# Designing a nanobody against a Rhodobacterales PH domain-containing protein

Target, a PH domain-containing protein from Rhodobacterales: MEKFNFIVDVMNNGPIERMESFVHEEFLFFKEYGMQDRGEWLSEIRELVEGDWQFKEPNLVAENEDVLVFNHIVLDDGQKFRVTAVNFSKDGQTWRLSTHRTLIKD

Starting nanobody, numbered sequentially rather than by an antibody scheme: QVKLEESGGGLVQAGGSLRLSCAASGSTISRYDSGWFRQAPGKEREFVADITPGSGSTYYADSVKGRFTIYRDNYKNTVYLQMNSLKPEDTAVYYCNAEWSFEQKYYWGQGTQVTVSS

Backbone model:
């Protein structure tokens, strides 16, 4: 739970500089329709952390030295989604990230 | 926060061209992953094109590669979609979007109708 707790704390409480040392220089975030490099991703994350971002219902699925899988809840356009994040590590840092969201029906 | 307004849609003959515009207000569009989706009646919304924050790397659906070009004008806070060699199957409502990728949260414009006649 070490990496999971760290990510939740930084995203909820900042400062974003804590995340910068955790993110590998070769970091890529794979999106359904493209990808972001380290600079692009951290730029977006800074906007969230310096704003009012808070995880909703963060839930650890699996964690070891190589991989971290967790999910959380996002409200978007009046609908509730579960967003699942899959992180891979390299040299003790987050190296690859992918996310997927699924609709939560009432 | 960010508000998006599409324009430039209309009726065009097959083989023609249109340029769609997505004017952003309330925030700077280059901070977002932004792009275009489209939806034909009775079909699911489908991806068209994407432009990344800052660097402006671009990604396209296979069905539009070589015909459509996405680009951003940061001074005008506007994302464009240049559509060339239009086909009847490109007929749809085109939606501009901005995305916070960590949240997978999307901000959508109202849509602009593109109709391609044979």
């Amino acid at each position: 739970m070490e990496k999971f707790n760290f990510i939740v704390d930084v995203m909820n409480n900042g400062p974003i500089e804590r995340m910068e040392s955790f993110v590998h220089e070769e970091f890529l975030f794979f999106k359904e329709y493209g990808m972001q490099d380290r600079g692009e991703w951290l730029s977006e994350i800074r906007e969230l952390v310096e704003g009012d971002w808070q995880f909703k219902e963060p839930n650890l699925v699996a964690e070891n030295e190589d991989v971290l899988v967790f999910n959380h809840i996002v409200l978007d356009d009046g609908q509730k989604f579960r967003v699942t994040a899959v992180n891979f590590s390299k040299d003790g840092q987050t190296w690859r990230l992918s996310t997927h969201r699924t609709l939560i029906k009432d | 926060q960010v508000k998006l307004e599409e324009s430039g849609g209309g009726l065009v003959q097959a083989g023609g061209s249109l340029r769609l515009s997505c004017a952003a207000s309330g925030s700077t569009i280059s901070r977002y992953d932004s792009g275009w989706f489209r939806q034909a009646p009775g079909k699911e919304r489908e991806f068209v094109a994407d432009i990344t924050p800052g660097s402006g790397s671009t990604y396209y659906a296979d069905s539009v590669k070589g015909r459509f070009t996405i680009y951003r004008d940061n001074y005008k806070n506007t994302v464009y979609l240049q559509m060339n060699s239009l086909k009847p199957e490109d007929t749809a409502v085109y939606y501009c979007n901005a995305e916070w990728s960590f949240e997978q949260k999307y901000y959508w414009g109202q849509g602009t109708q593109v109709t391609v006649s044979s």

All structures and effects on binding described here come from computation, not experiment.

## 1. Q104→R

The CDR3 change Q104→R is predicted to strengthen binding. Arginine keeps glutamine's hydrogen bonds to target T99 but loses its packing on H100, while binder E103 gains contact with target V74. These small shifts do not clearly explain the gain. The variant becomes the parent sequence, on which further changes are made.

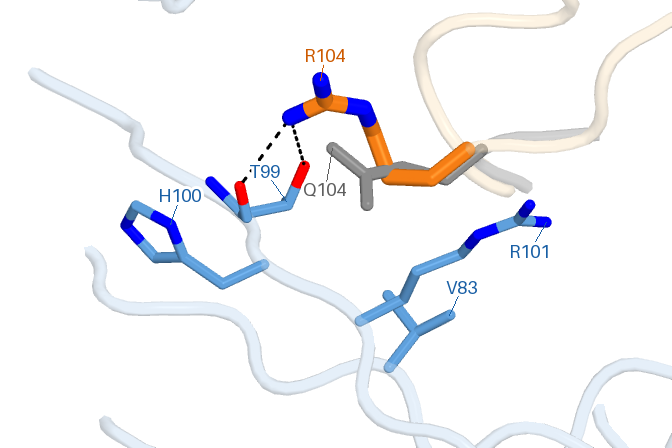
Q104→R beside target V83, T99, H100 and R101, with the old side chain gray, the new one orange and target residues blue. These views use one predicted model apiece and draw its polar contacts as dashes; the discussion ignores those that don't recur across predictions.

## 2. F102→Y

With F102→Y in CDR3, predicted binding is reduced. Either ring occupies a pocket formed by target M11, W41, I45, L48, W53 and F55. Tyrosine's hydroxyl finds no hydrogen-bond partner on the target, so burying it may carry a cost. F102 stays.

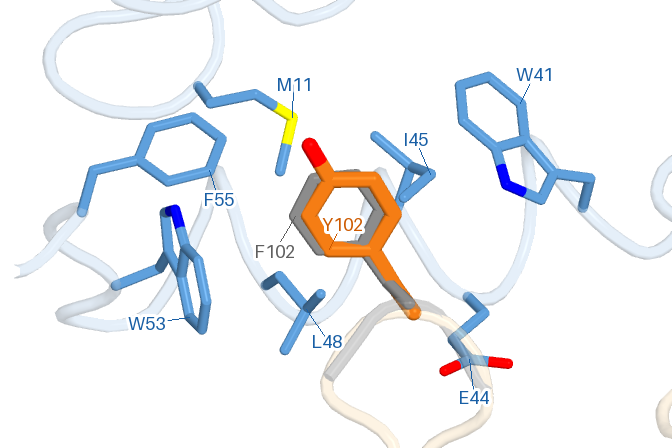
F102→Y among target M11, W41, E44, I45, L48, W53 and F55.

## 3. W100→R

W100→R, also in CDR3, is predicted to weaken binding. Tryptophan lies against target E44, E47 and L48; arginine forms salt bridges with the glutamates but leaves the leucine. Binder E103 also loses its hydrogen bond to target W53. In this setting the new charge pairs apparently fail to repay the losses, and the parent sequence stands.

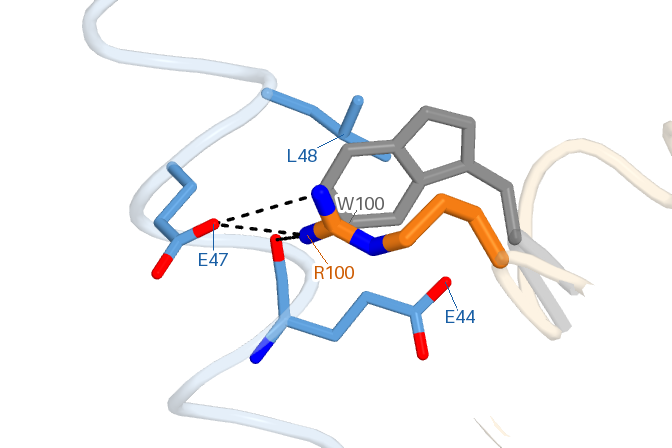
W100→R with target E44, E47 and L48.

## 4. Y59→L

In CDR2, Y59→L is predicted to be damaging. Tyrosine rests on target G34 and hydrogen-bonds to the backbone of M35. Leucine, shorter and unable to make that side-chain bond, contacts target Y33 instead. The tyrosine's reach and polar tip probably both matter, and it is retained.

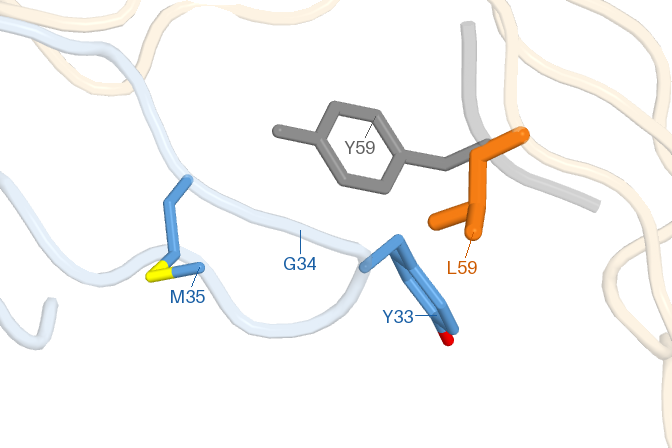
Y59→L near target Y33, G34 and M35.

## 5. F102→V and Y106→K

Together, the CDR3 changes F102→V and Y106→K are predicted to diminish binding. Valine keeps only target L48 and W53 from phenylalanine's pocket contacts, though its backbone bonds to H72. Lysine gives up tyrosine's packing on target R101 and backbone hydrogen bond to D76. An underfilled pocket is a plausible cause, but either change could contribute, and neither is kept.

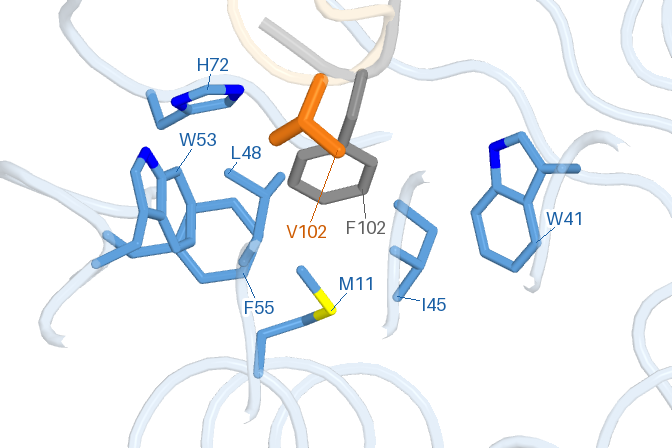
F102→V with target M11, W41, I45, L48, W53, F55 and H72.

## 6. D50→W

Predicted binding is reduced by D50→W in CDR2. The aspartate only grazes target K31 and Y33, whereas tryptophan lies against Y33 and bonds to its backbone. However, binder E99 loses its salt bridge to target K31, and binder S101 its hydrogen bond to target Q36. The bulky ring seems to disturb this polar network, so D50 remains.

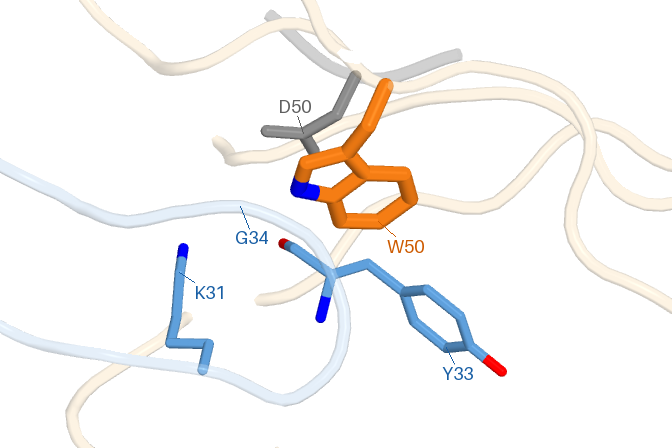
D50→W beside target K31, Y33 and G34.

## 7. E99→R and S101→T

Pairing E99→R with S101→T in CDR3 is predicted to weaken binding severely. In the parent sequence, both residues engage target K31, by a salt bridge and a hydrogen bond respectively. The variant cannot be placed reliably on the target, so its contacts are unknown. Charge repulsion by arginine and crowding by threonine are both possible, and the pair is discarded.

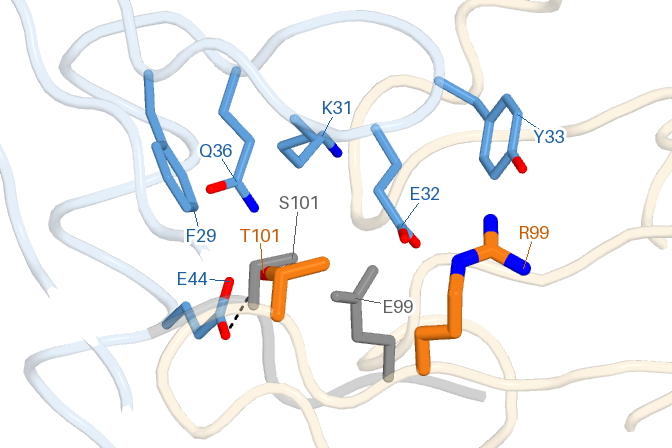
E99→R and S101→T with target F29, K31, E32, Y33, Q36 and E44.

## 8. P53→L

The CDR2 change P53→L is predicted to boost binding. Proline touches target Q36, while leucine lies against E40 and E44 on a target helix. Glutamates have nonpolar stems beneath their charged tips, and covering these may explain the gain. L53 enters the parent sequence.

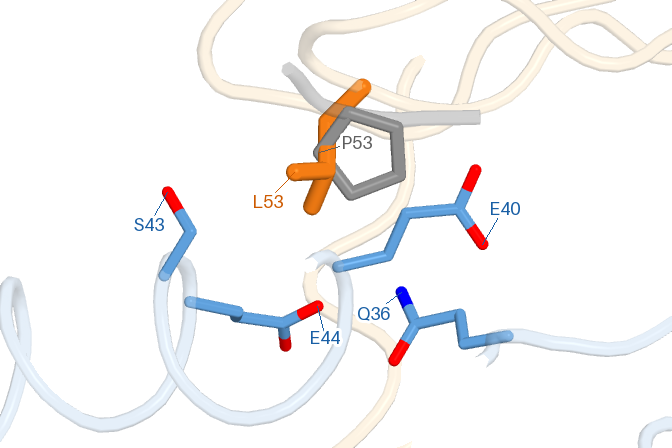
P53→L near target Q36, E40, S43 and E44.

## 9. F102→Y

With L53 in place, F102→Y is again predicted to be damaging. The pocket contacts persist, and the hydroxyl still bonds to nothing on the target. Binder R104 gains a salt bridge to target E32, but binder D33 now sits near the like charge of target E44. Phenylalanine is kept.

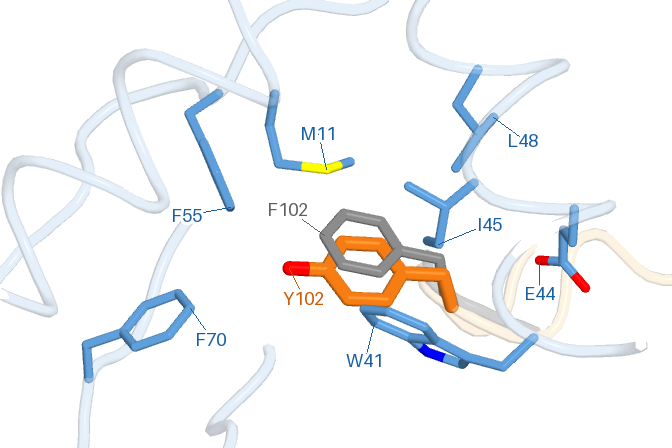
F102→Y among target M11, W41, E44, I45, L48, F55 and F70.

## 10. S101→H

S101→H is predicted to diminish binding sharply. Histidine keeps contact with target F29 and the backbone bond to E44, but loses serine's hydrogen bonds to K31 and Q36. The salt bridge from binder E99 to target K31 also disappears. The ring is probably too large for this site, and the change is dropped.

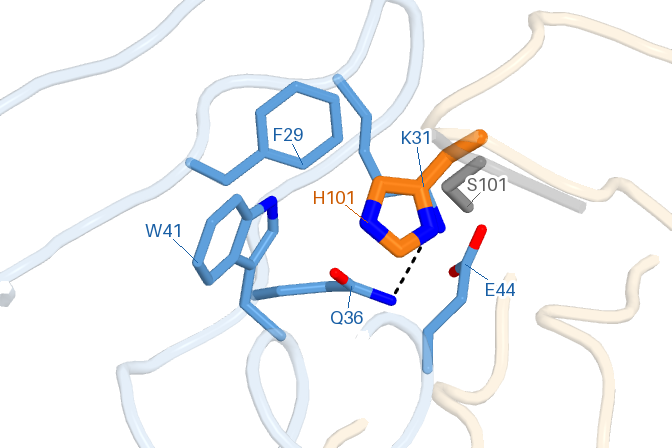
S101→H with target F29, K31, Q36, W41 and E44.

## 11. W100→R and S101→A

When W100→R is combined with S101→A, predicted binding is improved. Arginine retains packing on target E44 and adds a salt bridge to E47. Alanine preserves the F29 contact and backbone bond to E44 but, like histidine, lacks serine's bonds to K31 and Q36. This suggests that small size matters more than those bonds.

W100→R alone was unfavorable in variant 3, before L53 was present, so the gain could reflect alanine, the altered surroundings or the combination. Both changes are carried forward.

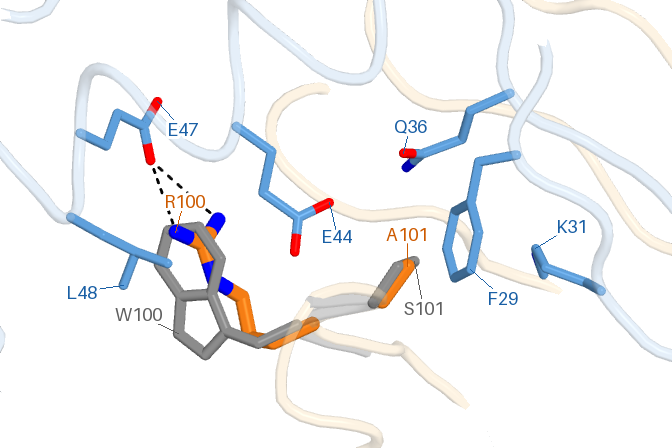
W100→R and S101→A with target F29, K31, Q36, E44, E47 and L48.

## 12. F102→Y

In this parent sequence, F102→Y leaves predicted binding essentially unchanged. The ring meets the same pocket residues, while binder K105 loses a hydrogen bond to the backbone of target L75. The contacts do not explain why the earlier penalty disappears. Tyrosine still offers no advantage, so F102 stays.

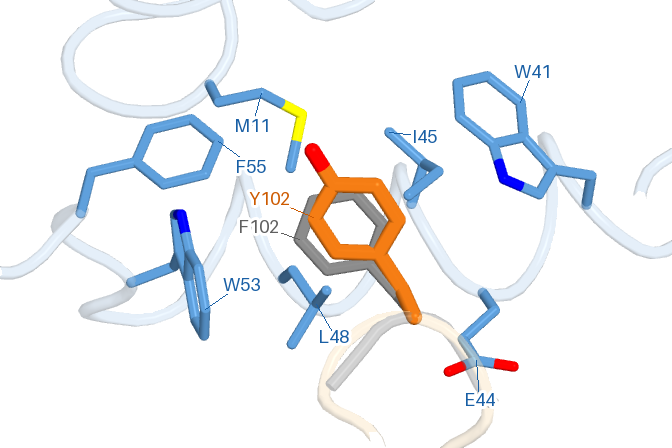
F102→Y surrounded by target M11, W41, E44, I45, L48, W53 and F55.

## 13. R31→S

R31→S in CDR1 is predicted to be tolerated, with no clear gain or loss. A hydrogen bond to target E47 replaces the salt bridge. Binder R100 also pairs with that glutamate, which may make the charge at position 31 dispensable. The parent sequence keeps R31.

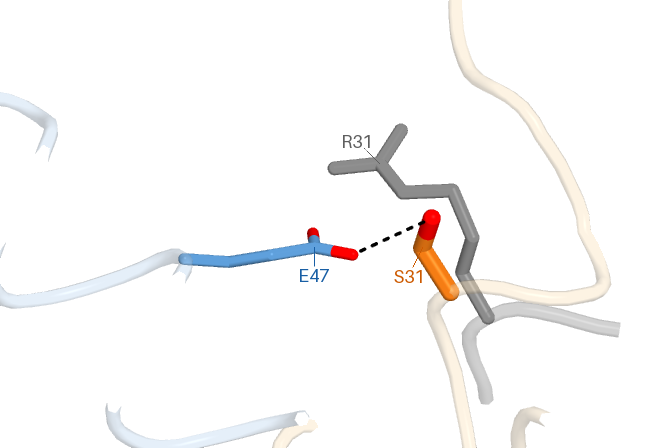
R31→S beside target E47.

## 14. S55→A

Predicted binding is about the same after S55→A in CDR2. Serine hydrogen-bonds to target E40, whereas alanine makes no lasting contact. The bond appears to contribute little, perhaps because water can replace it. The change is not adopted.

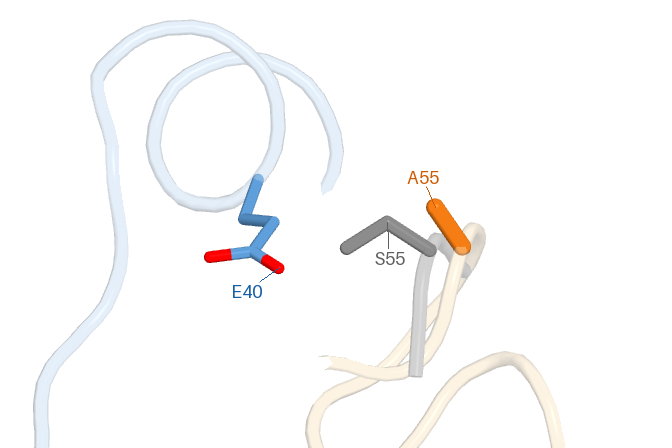
S55→A beside target E40.

## 15. R100→W and R104→Q

Restoring two starting residues, through R100→W and R104→Q, is predicted to weaken binding. Tryptophan packs against target E47 but cannot form the salt bridge. Glutamine regains target H100 while losing V83 and the hydrogen bond to the T99 side chain. Since position 104 alone mattered in variant 1, this result does not establish a separate benefit from R100. Both arginines remain.

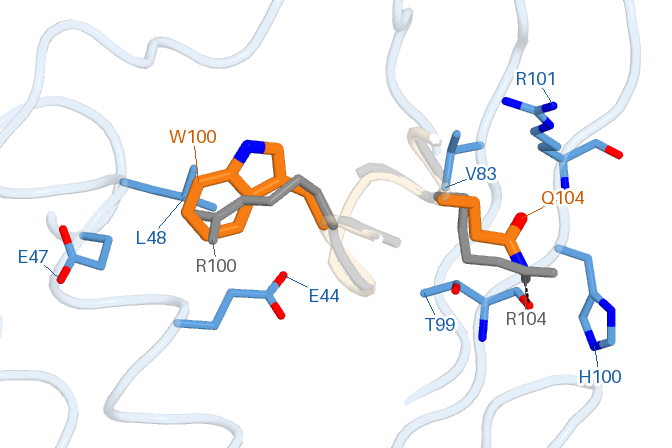
R100→W and R104→Q with target E44, E47, L48, V83, T99, H100 and R101.

## 16. E103→I and Y106→H

The CDR3 pair E103→I and Y106→H is predicted to be advantageous. Glutamate packs only against target W53, while isoleucine also reaches L48 and H72. Histidine keeps the backbone bond to target D76 but loses tyrosine's contact with R101, and binder E99 no longer pairs with target K31. Replacing a charge with a hydrocarbon beside a nonpolar patch plausibly helps, although the two changes are not tested separately. Both are kept.

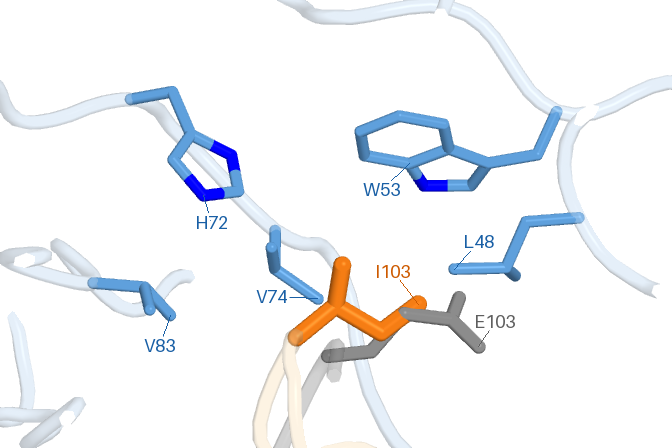
E103→I with target L48, W53, H72, V74 and V83.

## The final design

Variant 16 is the best overall, carrying P53→L, W100→R, S101→A, E103→I, Q104→R and Y106→H. Its interface is modelled with confidence, and its predicted binding is greatly improved over the start.

Final nanobody: QVKLEESGGGLVQAGGSLRLSCAASGSTISRYDSGWFRQAPGKEREFVADITLGSGSTYYADSVKGRFTIYRDNYKNTVYLQMNSLKPEDTAVYYCNAERAFIRKHYWGQGTQVTVSS

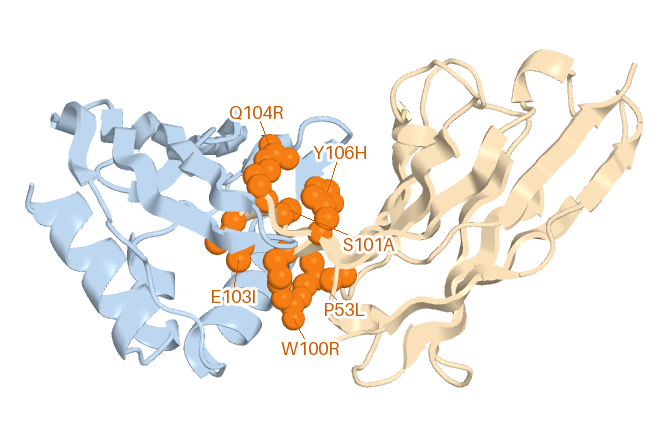
The final complex, with the target pale blue, the binder pale orange and side chains that differ from the start as orange spheres.

## What this target wants from a binder

The predictions favor an interface centered on CDR3. Binder position 102 suits phenylalanine, filling the pocket around target M11, W41, I45 and F55. Beside it, the best design has a small residue at 101 and a hydrophobic one at 103, against target L48, W53 and H72. Arginine is preferred to glutamine at 104, along target T99 to R101, while R100 near target E47 is supported only in combination with other changes.

In CDR2, the predictions favor leucine at 53 against the target helix and tyrosine at 59 reaching the backbone of target M35. The charge of binder R31 and the hydroxyl of binder S55 each appear dispensable.

They disfavor bulky residues at binder positions 50 and 101, near target K31, and especially the pairing of R99 with T101. At 102, tyrosine is at best neutral, and valine, tested only alongside K106, leaves much of the pocket untouched.